Mutating a nanobody against a Helicobacter Bro-N domain protein

The target is a Bro-N domain-containing protein from Helicobacter: MQLQVFNHKDLGQVRVIGDNENPLFCLRDICEVLEIGNVSDVKNAINREFEGGVDLIYPIQDSLGRTQQATFITEPQLYFVLMRSDKPKAKPFRQWVVNEVLPSC

The starting binder is this nanobody, numbered sequentially: QVQLVESGGGLVQAGGSLRLSCGASGTISDFFIIGWYRQASGKQRELVASILPFDRTHYADSVKGRFTISRDNAKNTVYLQMNSLKPEDTAVYYCKALEYRDGEFYSYWGQGTQVTVSS

Predicted starting complex, target first:
């Protein structure tokens, strides 16, 4: 799978793999945009509502070329996280994903 | 409390088609995610198809290209059009909805409709 990196001046960076039909989003990047410190709580919430849960782990390269294992979530799981969030950036981030990120995949 | 009722199941020969319907007592435009799941005898329940906001759709690899999920807001109904059916599609099909209301998520399941595909 090819890694694509999307940058927004106000929201930050989101790493995406897959394609427009089946995009996968780096969970850590989502949590950083939303300023969520407890990634485990997000995983638990997803696991309660989605069959199969959060189990997509893919190797990615960091800025130093080191291989890191990163958790990826599906588009339905992303929307679930964004809609349940009370963070101010959740709505503009969802709009950015729908209007710019997904069409560019 | 929202109630979901599936219909349209039945017996069909391989290669045939069926359309499942999921009628809701609430307004389907208020549902965040509506999905079809299936459970074959002796197997775990699996997601088949889902429809998200902005009419984004997702399909399991096993049904992609053969099944189509859609909704009709005027009839308050979600459909699963199943074409080129195979014996391995035999299962009870369930409708599930995830509603976002007043800052909270609520899950609803239908009772299921049997689909049997004979060879």
């Amino acid at each position: 799978m090819q890694l694509q990196v999307f940058n927004h001046k106000d929201l930050g960076q989101v790493r995406v793999i897959g394609d427009n039909e089946n995009p996968l989003f780096c969970l850590r990047d989502i949590c950083e945009v939303l300023e969520i410190g407890n990634v485990s709580d997000v995983k638990n919430a997803i696991n309660r509502e989605f069959e199969g849960g959060v189990d997509l782990i893919y190797p990615i390269q960091d800025s130093l070329g080191r291989t890191q294992q990163a958790t990826f979530i599906t588009e339905p799981q992303l929307y679930f996280v964004l809609m349940r969030s009370d963070k101010p950036k959740a709505k503009p981030f969802r709009q950015w994903v729908v209007n710019e990120v997904l069409p560019s995949c | 409390q929202v109630q979901l009722v599936e219909s349209g199941g039945g017996l069909v020969q391989a290669g045939g088609s069926l359309r499942l319907s999921c009628g809701a007592s609430g307004t389907i435009s208020d549902f965040f995610i509506i999905g079809w799941y299936r459970q074959a005898s002796g197997k775990q329940r699996e997601l088949v198809a889902s429809i998200l906001p902005f009419d984004r759709t997702h399909y399991a690899d096993s049904v992609k290209g053969r099944f189509t999920i859609s909704r009709d807001n005027a009839k308050n109904t979600v459909y699963l059009q199943m074409n080129s059916l195979k014996p391995e599609d035999t299962a009870v099909y369930y409708c599930k909805a995830l509603e976002y209301r007043d800052g909270e998520f609520y899950s609803y399941w239908g009772q299921g409709t049997q689909v049997t595909v004979s060879s």

All structures and outcomes here come from a structure prediction model, with no binding measured.

What happens when the binder's His58, in CDR2, is mutated to Tyr? The change is predicted to be beneficial. Histidine hydrogen bonds to the target's Glu75 and Glu21 backbone and rests against Glu75 and Pro76. Tyrosine gives up those bonds and lies against Thr74 and Pro76, a surface that may suit its broader ring. Elsewhere, binder Asp61 gains a hydrogen bond to target Asn22, and binder Lys64 a salt bridge to target Asp19. This design becomes the template for further mutations.

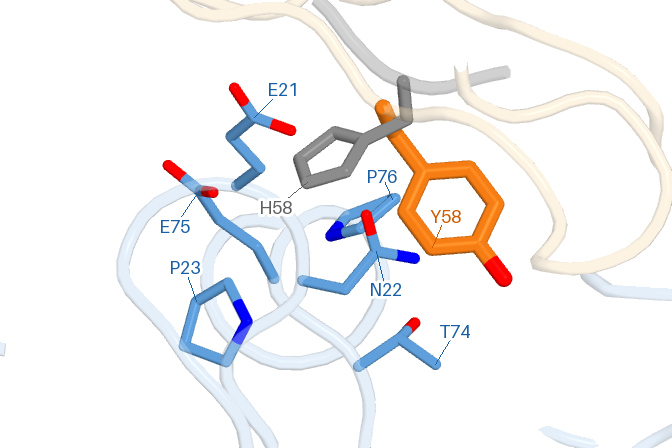
His58 to Tyr, with the old side chain gray, the new one orange and target residues, including Thr74, Glu75 and Pro76, blue. These views use one predicted model apiece and draw its polar contacts as dashes; a bond that most other predictions lack is treated as absent in the text.

How does Arg56 to His, in the same loop, fare? It is predicted to impair binding severely, and the model finds no reliable placement for the nanobody. Arginine forms a salt bridge with the target's Glu75, hydrogen bonds to its Asn20 and touches its Leu102. Histidine, shorter and mostly uncharged, probably cannot reproduce that combination.

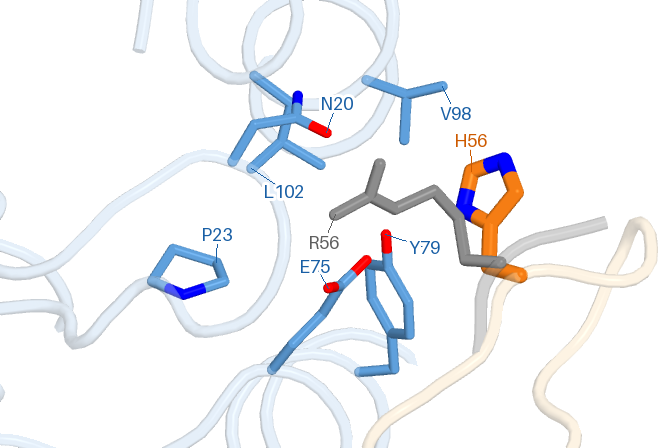
Arg56 to His, overlaid on the template's pose near target Asn20, Glu75 and Leu102.

What about Leu52 to Trp with Tyr58 to Gln, both in CDR2? The pair is predicted to be strongly deleterious, leaving the binding mode uncertain. In the template, Leu52 nestles against the target's Glu75, Pro76 and Tyr79. Tryptophan may be too bulky there, while glutamine removes the ring at position 58. Either could be responsible.

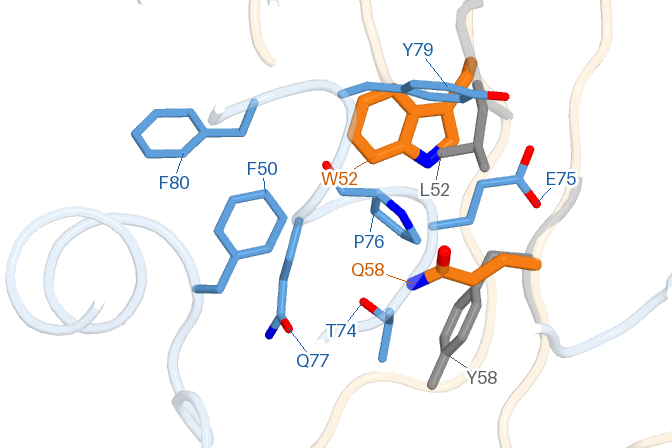
Leu52 to Trp and Tyr58 to Gln, overlaid near target Thr74, Pro76 and Tyr79.

What follows from Ile33 to Trp, Arg56 to Tyr and Ser107 to Leu, one in each CDR? The modelled interface deteriorates sharply, and no trustworthy complex emerges. Ile33 normally touches target Pro76, and Ser107 hydrogen bonds to target Glu49. The design adds bulk at both sites while removing the serine hydroxyl and the charge facing target Glu75, so several causes are plausible.

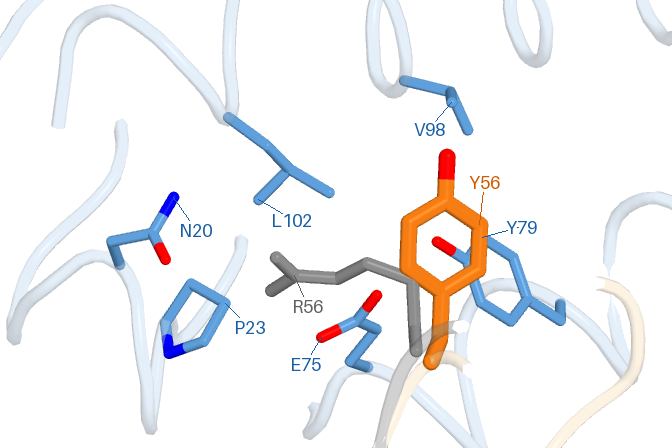
Arg56 to Tyr, overlaid near target Asn20, Glu75 and Leu102.

How does the model respond to Arg56 to Lys plus Tyr58 to Asp? Predicted binding is greatly impaired, with no dependable structure to inspect. Lysine keeps the positive charge but lacks arginine's branched hydrogen bonding group. Aspartate replaces a ring with a negative charge near the target's Glu75, which might repel it. Whether lysine alone would serve remains open.

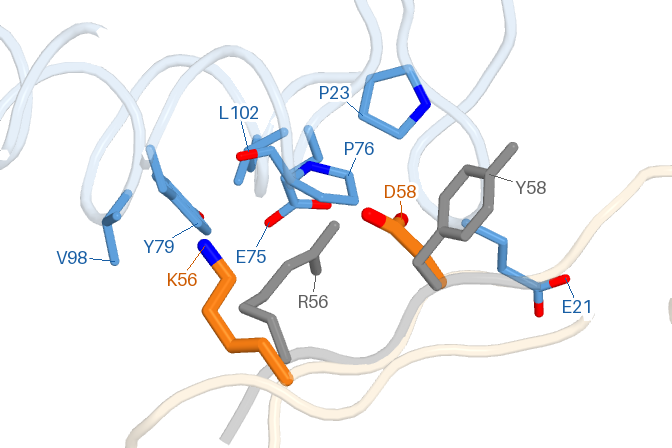
Arg56 to Lys and Tyr58 to Asp, overlaid near target Glu21, Glu75 and Pro76.

What do Ile33 to Met and Leu52 to Phe do together? They are predicted to be highly deleterious, and the nanobody's position becomes doubtful. Both original side chains touch the target's Pro76. Since both replacements are also hydrophobic, shape probably matters here as well as greasiness.

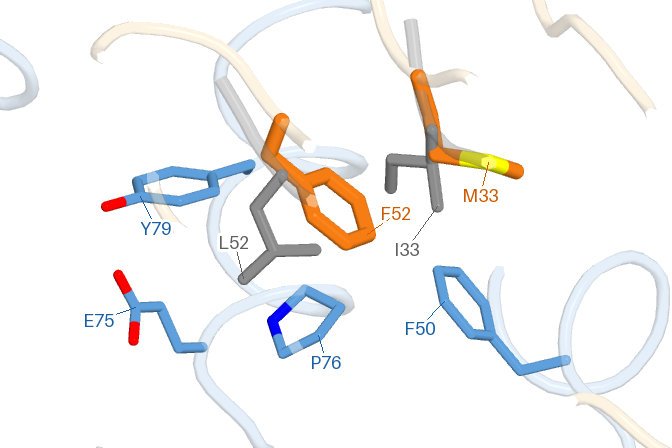
Leu52 to Phe and Ile33 to Met beside target Phe50, Pro76 and Tyr79.

What comes of Phe32 to Leu in CDR1, with Tyr100 to Lys and Glu104 to Arg in CDR3? The modelled interface improves. Phe32 touches the target's Tyr79, Phe80 and Met83, whereas leucine retains only Met83, and binder Phe54 now reaches Tyr79. Lys100 exchanges tyrosine's packing against Met83 for a hydrogen bond to its backbone. Position 104 has no consistent target contact before or after. The contributions cannot be separated, and all three mutations enter the template.

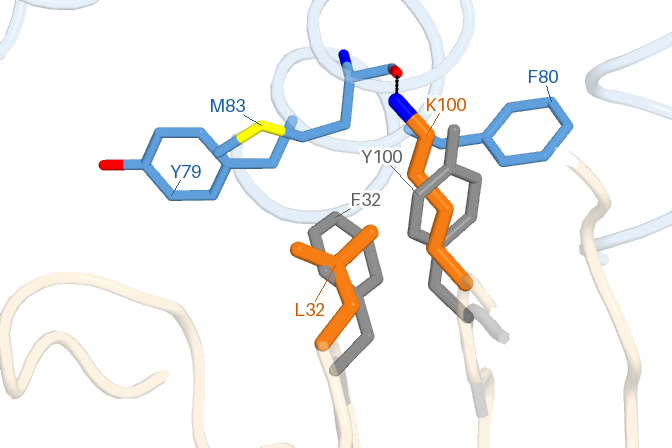
Phe32 to Leu and Tyr100 to Lys beside target Tyr79, Phe80 and Met83.

What is the effect of Leu98 to Lys in CDR3? It is predicted to impair binding greatly, yielding no credible docking. Leucine lies against the target's Glu49, so a positive charge might look attractive. But the target's Phe80 and Met83 are also nearby, and lysine may pay too much for shedding water in these partly nonpolar surroundings.

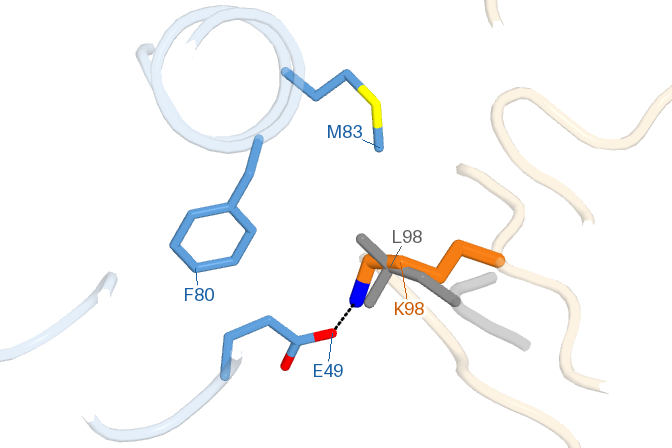
Leu98 to Lys beside target Glu49, Phe80 and Met83.

How does CDR2 take Leu52 to Arg, Phe54 to Ile and Tyr58 to Asn? The modelled interface deteriorates badly, to the point that its contacts cannot be trusted. The template's Phe54 meets target Tyr79, Arg94 and Val98. Losing that ring and Tyr58's, while putting a charge in leucine's place, probably disrupts much of the loop's packing.

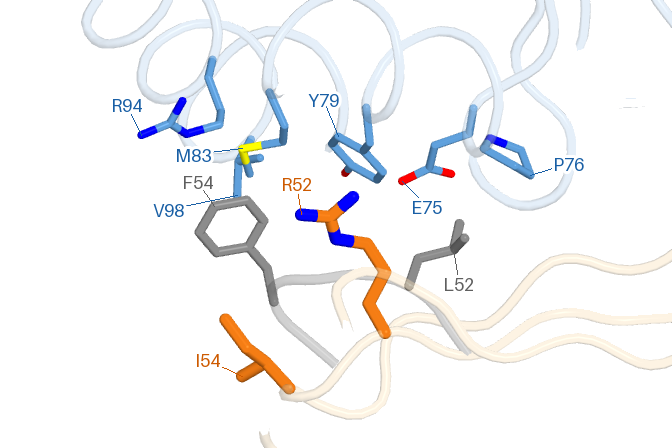
Leu52 to Arg and Phe54 to Ile, overlaid near target Glu75, Tyr79 and Val98.

And Leu52 to Asn with Phe105 to Leu and Ser107 to Thr? This design is predicted to be severely deleterious, and its orientation on the target is unresolved. Phe105, in CDR3, normally leans on the target's Met83 and Arg84. Leucine may cover them less well, and polar asparagine may be a poor partner for target Pro76 and Tyr79, though neither effect is isolated.

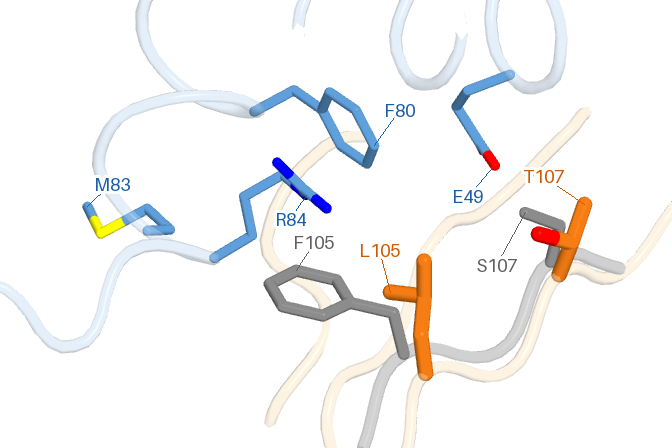
Phe105 to Leu and Ser107 to Thr, overlaid near target Glu49, Met83 and Arg84.

Where do Leu32 to Ile, Tyr58 to Arg and Ser107 to Thr lead? Together they are predicted to impair binding substantially. The local contacts do not explain it: Ile32 still touches target Met83, Thr107 still bonds to target Glu49, and Arg58 stays against target Thr74 and Pro76 while adding a hydrogen bond to Asn22. Losses elsewhere may contribute, including the salt bridge from binder Arg45 to target Glu51 and hydrogen bonds from binder Arg56 and Tyr59.

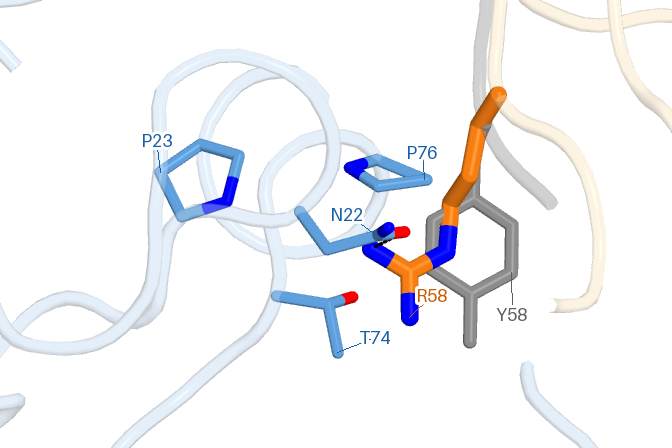
Tyr58 to Arg beside target Asn22, Thr74 and Pro76.

What about Leu32 to Asn in CDR1 with Lys96 to Asn in CDR3? The pair is predicted to be strongly beneficial, and both mutations join the template. Lysine's salt bridge and backbone hydrogen bond with target Glu49 disappear, leaving Asn96 just grazing that residue, while Asn32 only brushes target Met83. Meanwhile, binder Ile33 gains contact with target Tyr79 and Met83, and framework Leu47 with target Phe50. The mutations may let neighbouring hydrophobic surfaces settle together, outweighing the lost bonds.

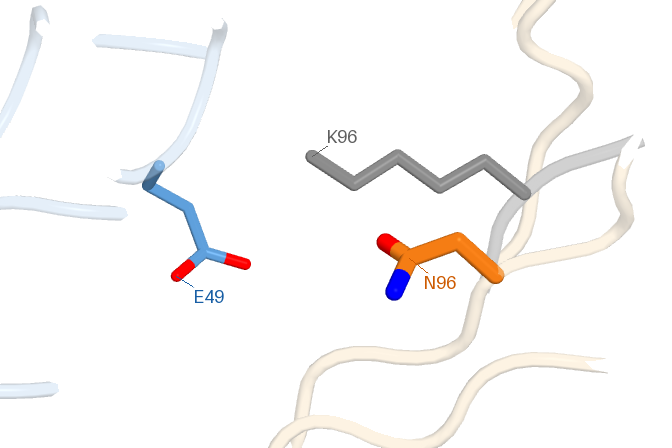
Lys96 to Asn beside target Glu49.

How does Phe31 to Ile, in CDR1, turn out? The modelled interface deteriorates markedly. Phenylalanine rests against the target's Met83 and Arg94, whereas isoleucine makes no lasting contact. The shorter, branched side chain apparently cannot span the gap, and it lacks the flat aromatic face that suits methionine and arginine.

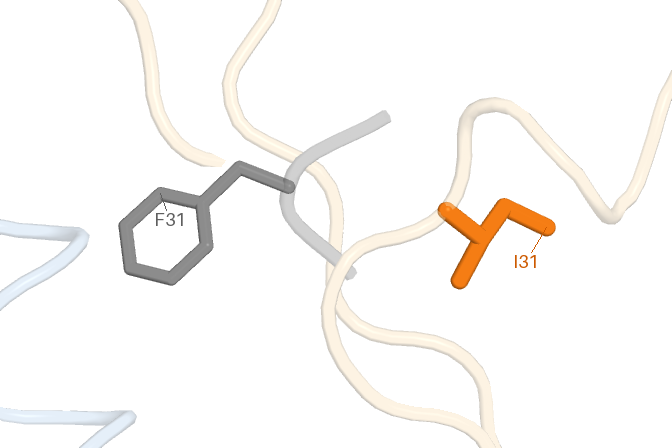
Phe31 to Ile, with the old binder overlaid on the new pose.

What results from Phe31 to Tyr, Tyr58 to Val and Leu98 to Arg? The combination is predicted to be highly deleterious, with no convincing arrangement of the complex. Position 31 keeps its ring but adds a hydroxyl, valine offers less surface to target Thr74 and Pro76, and position 98 again becomes charged. That last change echoes Leu98 to Lys, though any of the three could matter.

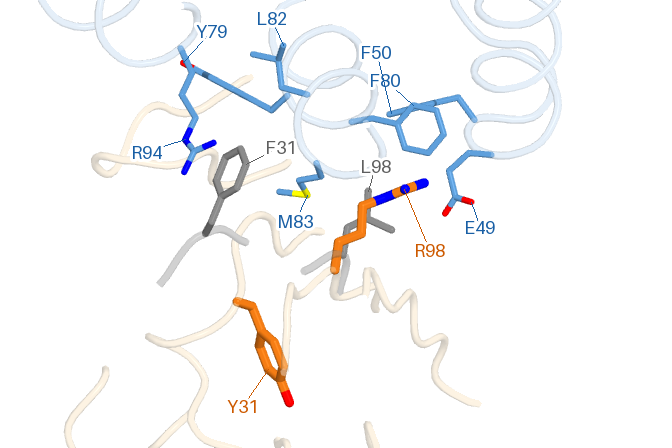
Leu98 to Arg and Phe31 to Tyr, overlaid near target Glu49, Met83 and Arg94.

How do Leu52 to Pro, Arg56 to Glu and Leu98 to Ile play out? They are predicted to impair binding drastically, and the model cannot place the binder with confidence. Glutamate puts a negative charge where arginine pairs with the target's Glu75, making repulsion likely. Proline may also distort CDR2, while isoleucine's effect beside target Glu49 cannot be distinguished.

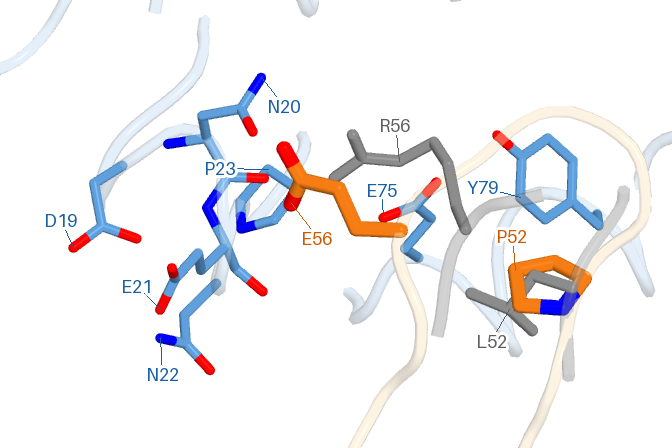
Arg56 to Glu and Leu52 to Pro, overlaid near target Asn20, Glu75 and Tyr79.

What does Arg56 to Val do? It is predicted to be strongly deleterious, again without a reliable complex. Valine's side chain can neither pair with target Glu75 nor hydrogen bond to the target's Asn20 backbone. Together with the histidine result, this suggests that the site depends on arginine's reach and charge.

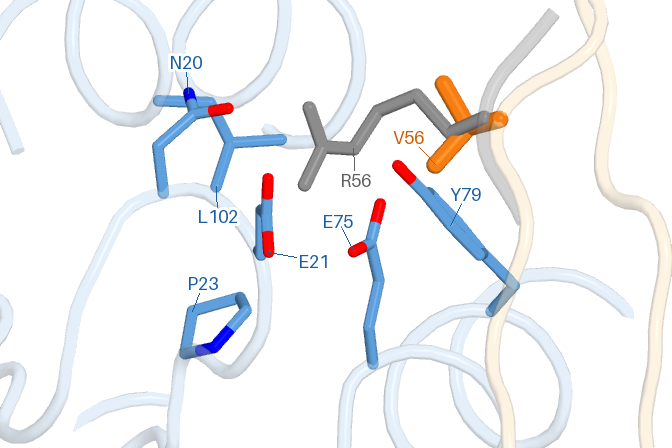
Arg56 to Val, overlaid near target Asn20, Glu75 and Leu102.

What happens with Phe31 to Met and Leu52 to Val? The modelled interface deteriorates steeply. Methionine fails to hold the ring's contacts with target Met83 and Arg94, and valine keeps target Pro76 and Tyr79 but no longer reaches Glu75. Binder Ser50 picks up Pro76, while binder Phe105 loses target Arg84. Given the isoleucine result at position 31, the missing ring may account for much of the damage.

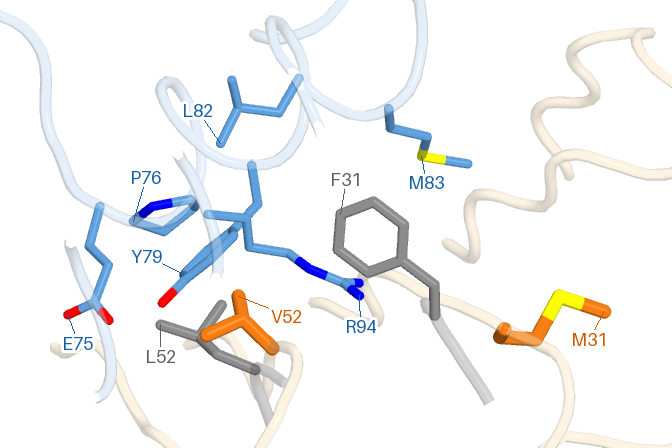
Leu52 to Val and Phe31 to Met beside target Pro76, Tyr79, Met83 and Arg94.

How do Glu99 to Ile and Ser107 to Arg, both in CDR3, fare? They are predicted to impair binding, so the template stands. Position 99 only skims target Met83 with either side chain. Arg107 replaces serine's hydrogen bond to target Glu49 with packing and a salt bridge. That looks favorable, so the contacts leave the decline unexplained.

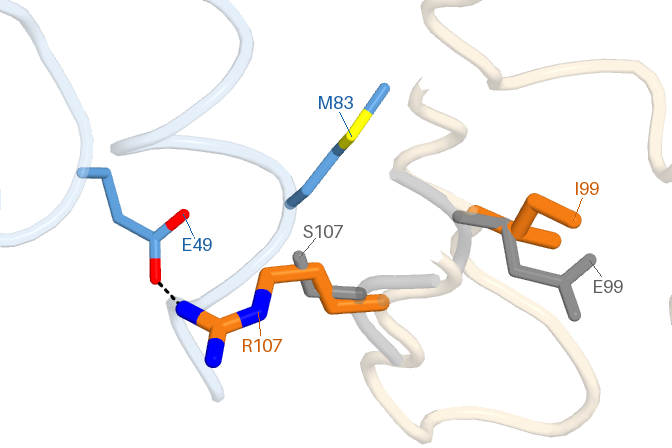
Ser107 to Arg and Glu99 to Ile beside target Glu49 and Met83.

The best design overall carries Phe32 to Asn, His58 to Tyr, Lys96 to Asn, Tyr100 to Lys and Glu104 to Arg. Together they are predicted to improve binding greatly over the start, and the interface is modelled with confidence.

Its sequence is: QVQLVESGGGLVQAGGSLRLSCGASGTISDFNIIGWYRQASGKQRELVASILPFDRTYYADSVKGRFTISRDNAKNTVYLQMNSLKPEDTAVYYCNALEKRDGRFYSYWGQGTQVTVSS

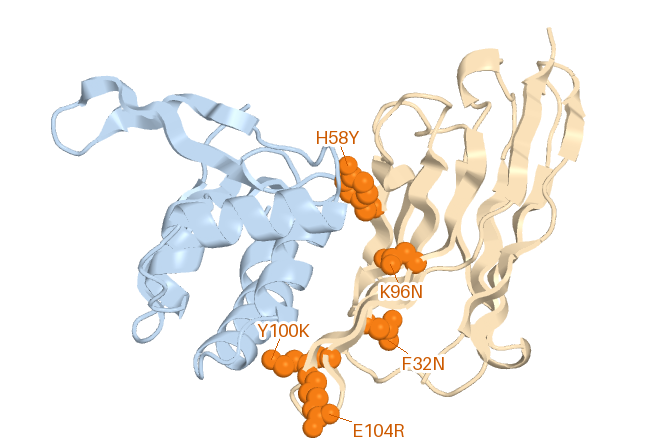
The final complex, with the target pale blue, the binder pale orange and the mutated side chains as orange spheres.

For this target, the predictions favor closely fitted hydrophobic side chains along its helix from Glu75 to Arg84. In the binder, that means Phe31 against target Met83 and Arg94, Ile33 and Leu52 against target Pro76 and Tyr79, Tyr58 over target Thr74 and Pro76, and Phe105 against target Phe80, Met83 and Arg84. Leu98 sits beside target Glu49, and framework Tyr37 and Leu47 cover target Phe50. Single mutations support Phe31, Tyr58 and Leu98, while the rest are inferred from contacts or combined mutations.

Among polar contacts, the model most clearly favors binder Arg56 paired with target Glu75. The best design also has Ser107 bonding to target Glu49, Lys100 reaching the target backbone at Met83 and Ser85, and compact asparagines at positions 32 and 96. The predictions argue against replacing Arg56, removing the ring at 31 or putting a positive charge at 98, and every design that alters Leu52 fares poorly, though always alongside other mutations. Nor do they reward chasing a salt bridge to target Glu49: the design that gives one up improves, and the design that adds one deteriorates.